User: A binder to this RCC1 domain-containing protein from Actinomycetes has to cover strands bearing small and branched nonpolar side chains, next to loops that present an indole ring and a charged guanidinium group. How can a 65-residue minibinder bury the greasy surface while satisfying the polar groups beside it?

Target sequence: MLASSSVLAAGRRHSVARRWGGTVLAAGNTAAAECRVEGWEDVVAVAAGNVHTATNTGRSHTVGLRSDGTVLATGWNGDGQCDVAGWRGITAVAAGWRRTLGLLASGRVLGPV

Starting binder: SPYTVEELKKAKTTPEKMKFAINILASLEPGSPEAKEMIAMLREELKNNPIMSDFLEATLKVLGL

Predicted starting complex, target first:
Amino acid sequence: MLASSSVLAAGRRHSVARRWGGTVLAAGNTAAAECRVEGWEDVVAVAAGNVHTATNTGRSHTVGLRSDGTVLATGWNGDGQCDVAGWRGITAVAAGWRRTLGLLASGRVLGPV
Amino acid sequence: SPYTVEELKKAKTTPEKMKFAINILASLEPGSPEAKEMIAMLREELKNNPIMSDFLEATLKVLGL
């Protein structure tokens, strides 16, 4: 009885799925702690960061948007892409090339400081 | 990338279009030929949608694209 995940994300070397009920599974490479999603709860969306250049291979991160508009992140943080603990009021998240983005209801976009 | 301009075009609401847009833009490497091509494609697709055009340009500025 595995419910179809409503949100999936794939990084270069890891995959992330949000389970029914708001917990998260991750599998794949763990060298940057990108799969440390145990204890994540109330997650409504996930994203996974991609590294497209050879010089950044293996540098991945995982992002989770919670139902209360806060954001969780784990993984490579050498560019500050996991520094999301102060974000509030987020309605959507994206992760990609060495960055994490948060969308506010106003249409404003937050990114790494 | 599972996020495409075609899926953005199909989105029925502005918040959904914005969500697709930030996911497309997040993966772009500044200055790459691929980023230039994608930005041009987005500008053309959104040119007759003032709200989304303004959002695109503001977001490009935030990202340094």

Model: Every structure and every gain or loss in binding described here comes from computation, with no measurement to confirm it. In the starting model, binder helices 2 and 4 lie against the target's strands, and the loop after helix 2 meets target Trp97 and Arg99. Each mutant is made from the best design so far and compared with it.

User: Binder Ala11 sits in a loop, with no steady contact with the target. What does Ala11Lys do?

Model: It ranks higher and is carried forward. Lys11 makes no lasting contact either, although binder Ile22 now reaches target Val93. The contacts do not explain how the edit helps.

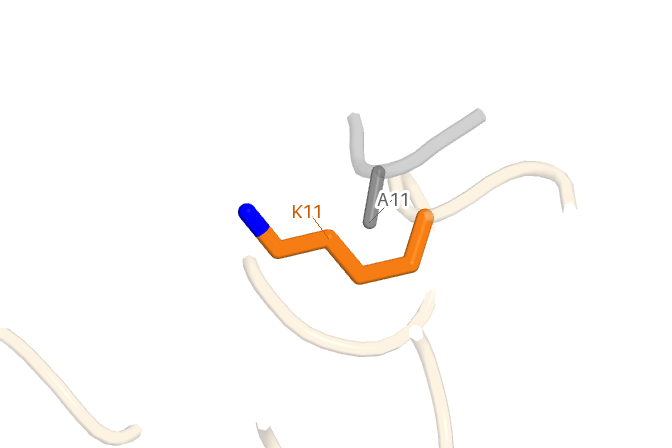
Ala11Lys, with no target residue near enough to draw; close-ups show the old side chain in gray, the new one in orange and target residues in blue. Dashes in these pictures mark polar contacts in a single prediction; a bond that most other predictions lack is treated as absent in the text.

User: Ala26, in binder helix 2, touches target Ala94, Ala95 and Leu101, and shares a backbone hydrogen bond with Trp97. How does Ala26Ile fare?

Model: It ranks far lower, and the binder cannot be placed reliably. The alanine methyl probably fills a shallow space, where a branched side chain would push the two backbones apart.

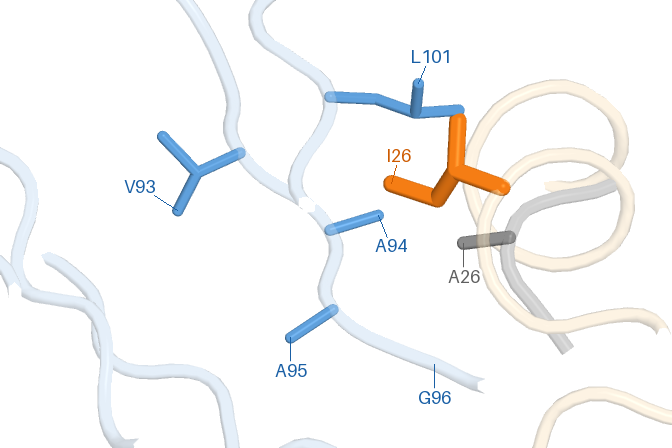
Ala26Ile overlaid on the earlier pose, with target Val93, Ala94, Ala95, Gly96 and Leu101.

User: Binder Ser27, in helix 2, grazes target Gly96 and Trp97, while Glu29 in the following loop rests against that tryptophan. What about Ser27Gln + Glu29Arg?

Model: The pair is predicted to boost binding, and both edits are kept. Gln27 hydrogen-bonds to the backbone of target Ala95, and Arg29 lies against Trp97. Glutamine's longer reach may help, as may a cation beside the indole, but this mutant cannot separate their effects.

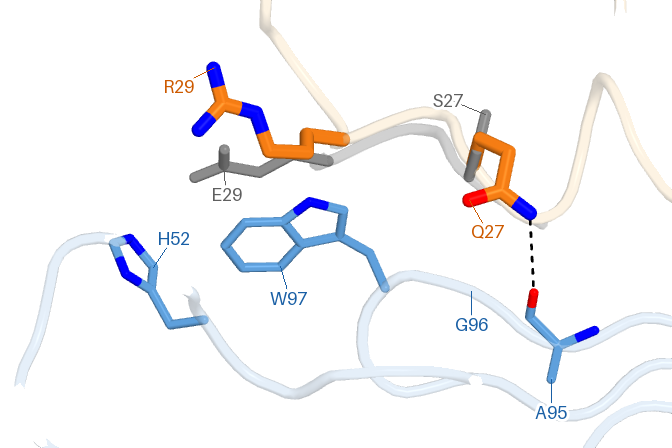
Ser27Gln + Glu29Arg, with target His52, Ala95, Gly96 and Trp97.

User: In binder helix 4, Leu63 contacts target Arg99 and Leu101. What happens with Leu63Phe?

Model: The mutant is predicted to bind far more weakly. The binder shifts, and Phe63 meets target Ala17 and Leu25 instead. The rigid ring seems too large for the original site.

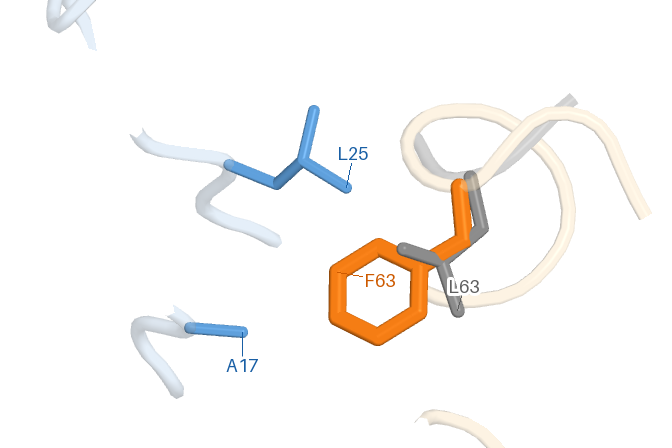
Leu63Phe, with the old binder overlaid on the new pose beside target Ala17 and Leu25.

User: Binder Asn23, in helix 2, touches target Ala94. Does Asn23Gln change anything?

Model: It ranks about the same, so Asn23 stays. Gln23 keeps that contact and adds a hydrogen bond to the backbone of target Val93. The new bond may only repay the cost of taking those polar groups out of water.

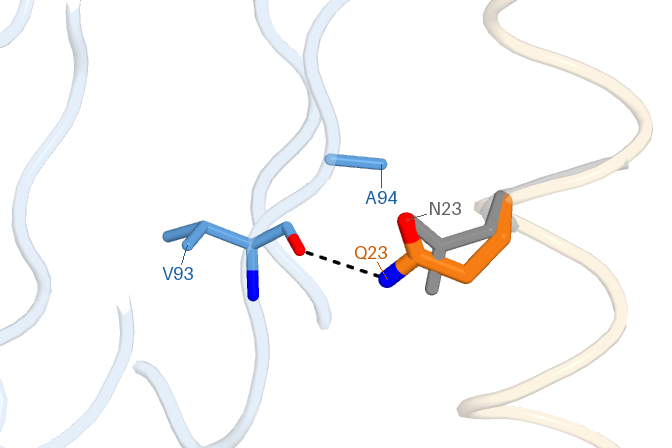
Asn23Gln, with target Val93 and Ala94.

User: Back at binder Leu63, against target Arg99 and Leu101, what does Leu63Ala do?

Model: This mutant is predicted to bind more tightly and becomes the best design so far. Ala63 still touches both residues, and its backbone hydrogen-bonds to Arg99, as the backbones of binder Leu25 and Ala26 now do. Target Leu101 also trades contact with binder Ala26 for Ile22. A smaller side chain plausibly lets the arginine settle among backbone carbonyls, which are good partners for its guanidinium group.

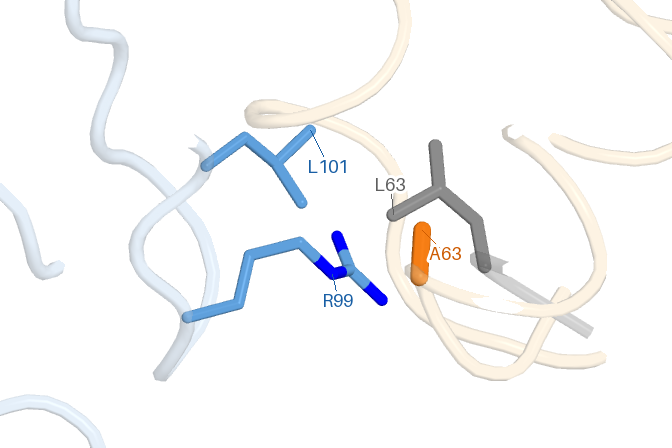
Leu63Ala, with target Arg99 and Leu101.

User: Binder Ile22, in helix 2, now spans target Ala92, Val93, Ala94, Leu101 and Val109. How does Ile22Tyr compare?

Model: It is far inferior by the score, and no dependable binding arrangement emerges. Tyrosine is probably too long and flat for this nonpolar patch, and burying its hydroxyl would carry a cost.

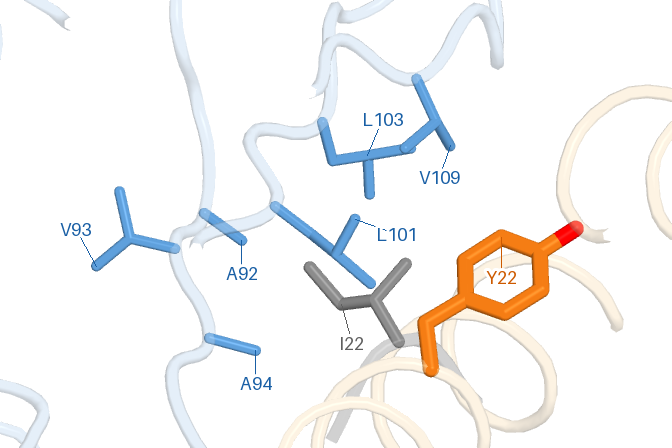
Ile22Tyr overlaid on the earlier pose, with target Ala92, Val93, Ala94, Leu101, Leu103 and Val109.

User: Pro30, in the binder loop, leans on target Trp97. What is predicted for Pro30Trp?

Model: The edit is predicted to diminish binding sharply. The binder moves, Trp30 finds no steady partner, and binder Gln27 loses its bond to target Ala95, while binder Ala26 stops packing against target Arg99. Proline's constrained ring may hold the loop in a shape that supports those neighbors.

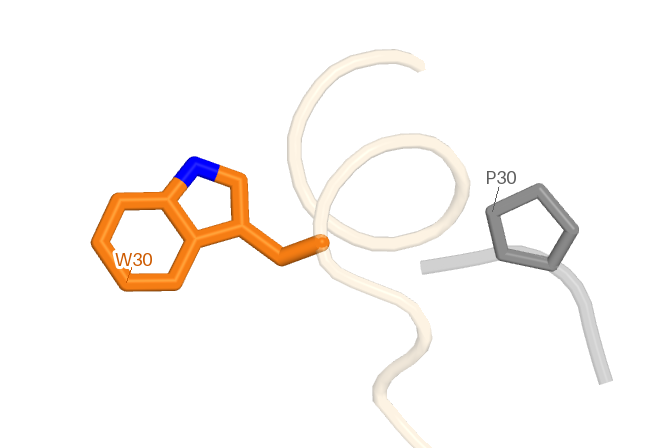
Pro30Trp, with the old binder overlaid on the new pose and no target residue near enough to draw.

User: Binder Phe55, in helix 4, covers target Leu103, Gly107 and Val109. And Phe55Ser?

Model: It ranks lower. Ser55 only brushes Gly107, and binder Met18, Asn23 and Ala63 lose their packing against target Gly107, Ala94 and Arg99, respectively. A small hydroxyl side chain apparently cannot replace the broad nonpolar face that helps seat both helices.

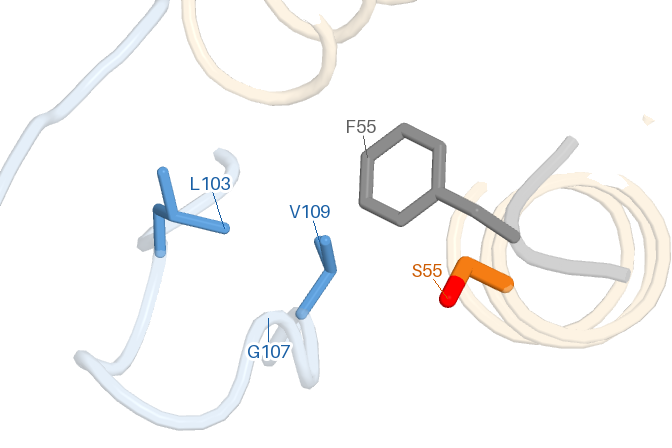
Phe55Ser, with target Leu103, Gly107 and Val109.

User: Consider Ile22Val + Leu65Val. Binder Ile22 fills the patch around target Ala94, and Leu65, at the binder's tail, contacts target Arg99.

Model: Together they rank far lower. Val22 only skims target Ala94, Leu101 and Val109, Val65 hardly reaches Arg99, and binder Ala63 loses its packing against that arginine. The shorter side chains probably leave gaps, though neither edit can be blamed alone.

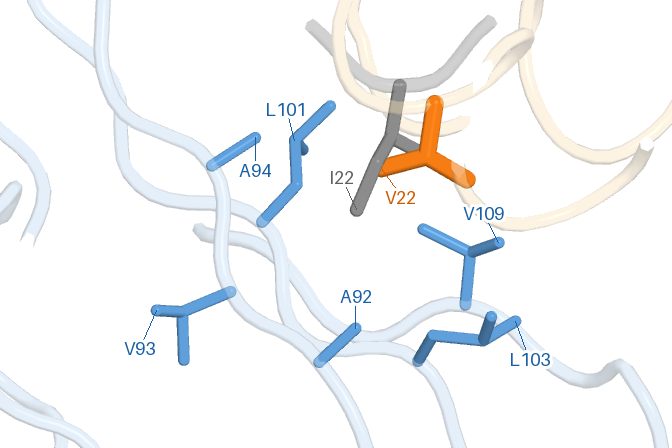
Ile22Val, with target Ala92, Val93, Ala94, Leu101, Leu103 and Val109.

User: In binder helix 2, Lys19 touches target Ala92. Binder Ala26 nestles against target Ala94, Ala95 and Arg99, with backbone bonds to Trp97 and Arg99. What comes of Lys19Ala + Ala26Gly?

Model: This mutant is predicted to bind much more weakly, and its position on the target is uncertain. Both edits remove packing surface, and glycine may also loosen the helix. Their separate shares are unknown.

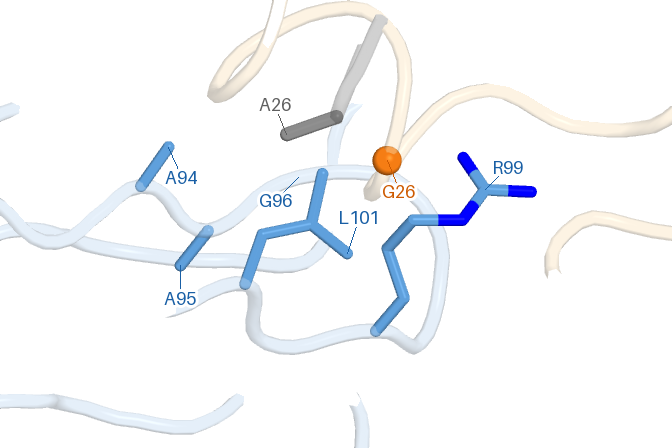
Ala26Gly overlaid on the earlier pose, with target Ala94, Ala95, Gly96, Arg99 and Leu101.

User: Leu28, in the binder loop, hydrogen-bonds through its backbone to target Arg99. How about Leu28Asp?

Model: It ranks far lower, with no trustworthy model of the complex. An acid near arginine might suggest a salt bridge, but the existing bond depends on backbone placement. Leucine may help hold the loop there in a way that aspartate cannot.

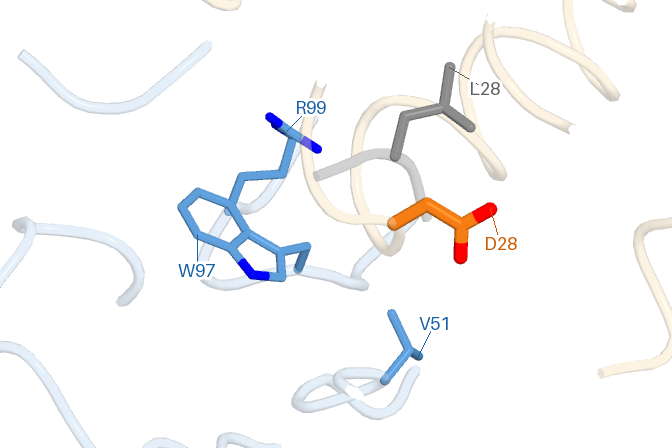
Leu28Asp overlaid on the earlier pose, with target Val51, Trp97 and Arg99.

User: Binder Ala26 still sits against target Ala94, Ala95 and Arg99. What does Ala26Gln give?

Model: A design far inferior by the score, whose placement is unresolved. Since polar glutamine and nonpolar isoleucine both fare badly here, size is the likelier obstacle.

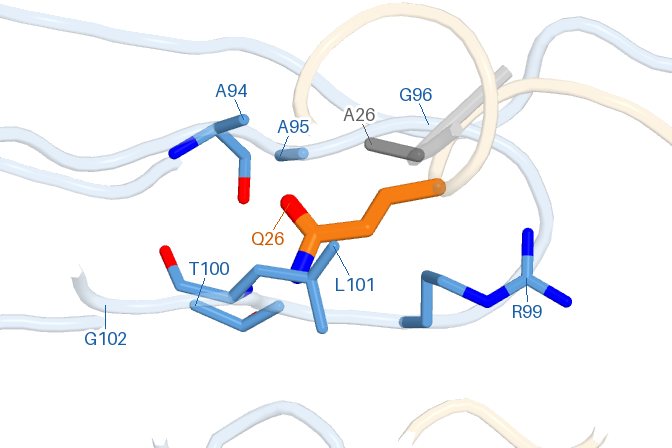
Ala26Gln overlaid on the earlier pose, with target residues including Ala94, Ala95, Arg99 and Leu101.

User: Arg29, in the binder loop, lies against target Trp97. Where does Arg29Val rank?

Model: About level, and Arg29 is retained. Val29 also rests on the indole, so a positive charge appears unnecessary. The earlier gain from Ser27Gln + Glu29Arg could reflect the glutamine, the removal of glutamate, or both.

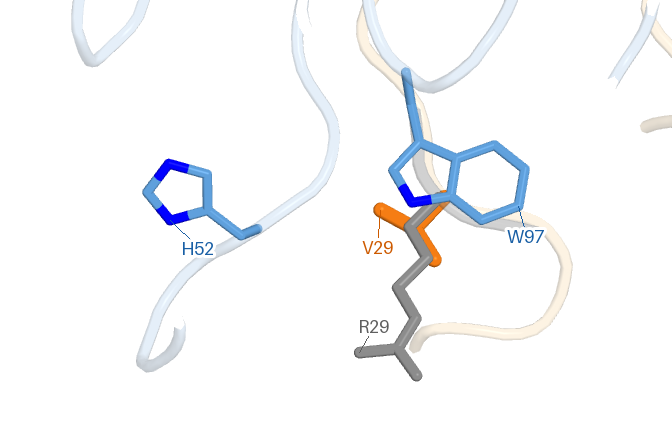
Arg29Val, with target His52 and Trp97.

User: Binder Met18, in helix 2, contacts target Leu103 and Gly107, and binder Thr59, in helix 4, contacts target Val109. What about Met18Asn + Thr59Trp?

Model: The combination is predicted to diminish binding greatly, and it yields no reliable pose. Asparagine may give up nonpolar contact while tryptophan crowds the interface, but either edit could account for the result.

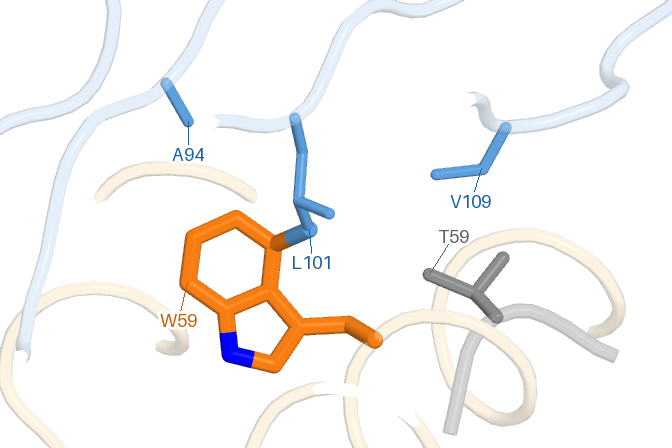
Thr59Trp, with target Ala94, Leu101 and Val109.

User: Binder Asn23 touches target Ala94, and binder Val62, in helix 4, meets target Val109 and Leu110. How does Asn23Lys + Val62Lys do?

Model: Predicted binding is essentially unchanged, so neither edit is kept. Lys23 only grazes target Val93 and Ala94, while Lys62 preserves the valine's contacts and adds target Gly111. Binder Lys19 also reaches target Leu103. Lysine's hydrocarbon stem may stand in for valine, although opposing effects could be cancelling.

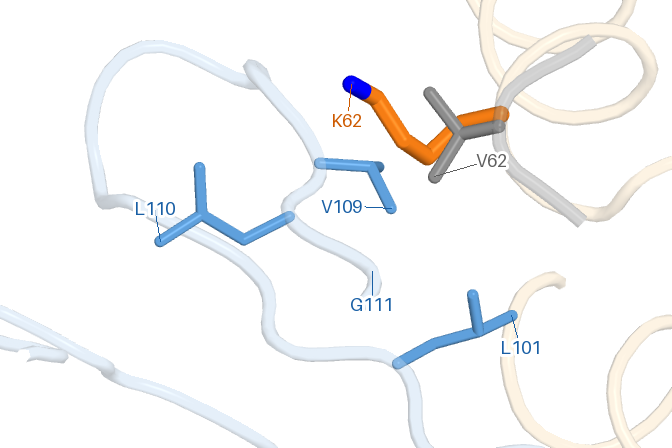
Val62Lys, with target Leu101, Val109, Leu110 and Gly111.

User: With binder Asn23 still against target Ala94, what does Asn23Ser do?

Model: The ranking hardly moves, and asparagine remains. Ser23 makes only faint contact with Ala94. Taken with the glutamine and lysine mutants, this suggests that position 23 contributes little.

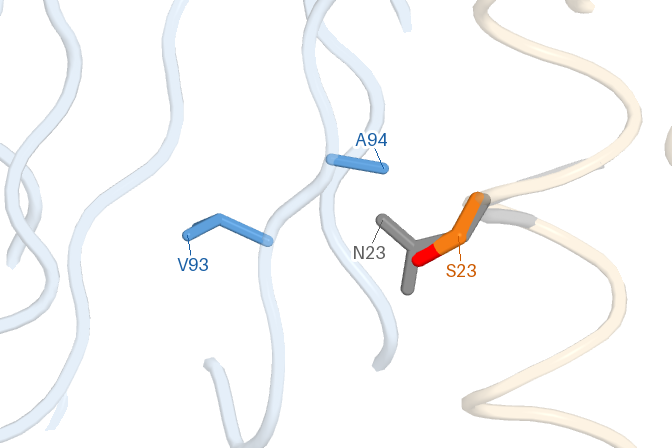
Asn23Ser, with target Val93 and Ala94.

User: Binder Ala63 touches target Arg99 and Leu101, with a backbone bond to the arginine. What follows from Ala63Arg?

Model: It is predicted to bind far more weakly, and no credible docked arrangement is found. Bulk is a likely cause, since alanine outranks leucine here and phenylalanine also fares poorly. Repulsion from target Arg99 may add to the penalty.

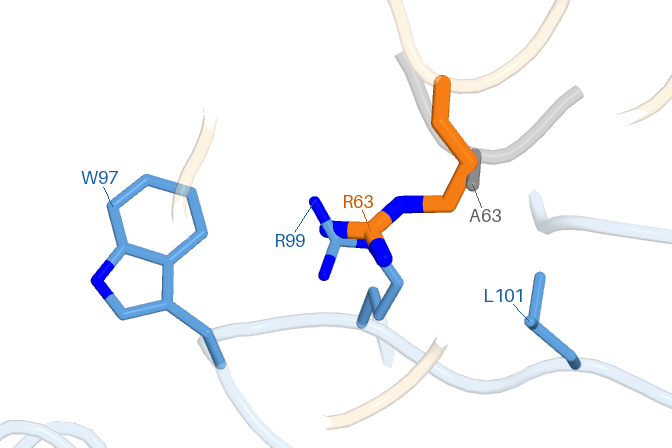
Ala63Arg overlaid on the earlier pose, with target Trp97, Arg99 and Leu101.

User: Which design is best overall?

Model: The one carrying Ala11Lys + Ser27Gln + Glu29Arg + Leu63Ala. It ranks far higher than the start, and its interface is predicted with confidence.

Final binder: SPYTVEELKKKKTTPEKMKFAINILAQLRPGSPEAKEMIAMLREELKNNPIMSDFLEATLKVAGL

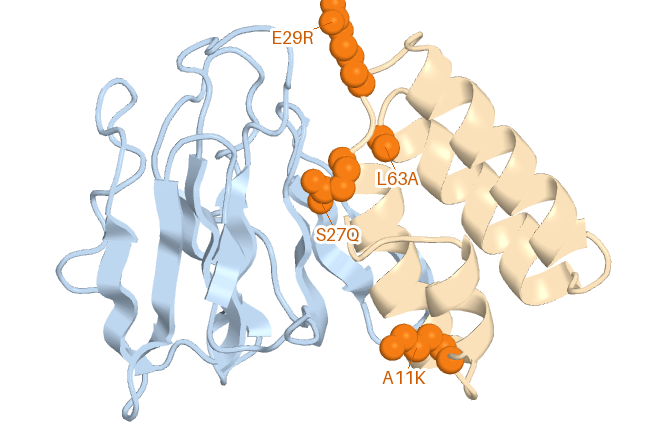
The whole final complex, with the target pale blue, the binder pale orange and side chains that differ from the start as orange spheres.

User: What does this target want from a binder?

Model: The predictions favor closely fitted nonpolar side chains over the strands: binder Ile22 on the patch around target Ala94 and Leu101, and binder Phe55 over target Leu103, Gly107 and Val109. Binder Met18 and Thr59 extend that surface, though their individual importance is unresolved.

Beside the target's loops, they favor alanine at binder positions 26 and 63, apparently so that the backbone can approach target Trp97 and Arg99 and form hydrogen bonds. They also favor keeping binder Leu28 and Pro30, with Gln27 reaching the backbone of target Ala95. Binder positions 23 and 29 tolerate some variety, and Lys11 helps for reasons that remain unclear. The changes to avoid are added bulk at 22, 26 or 63, a small polar residue at 55, aspartate at 28, tryptophan at 30 and, less certainly, trimming Ile22 or Ala26.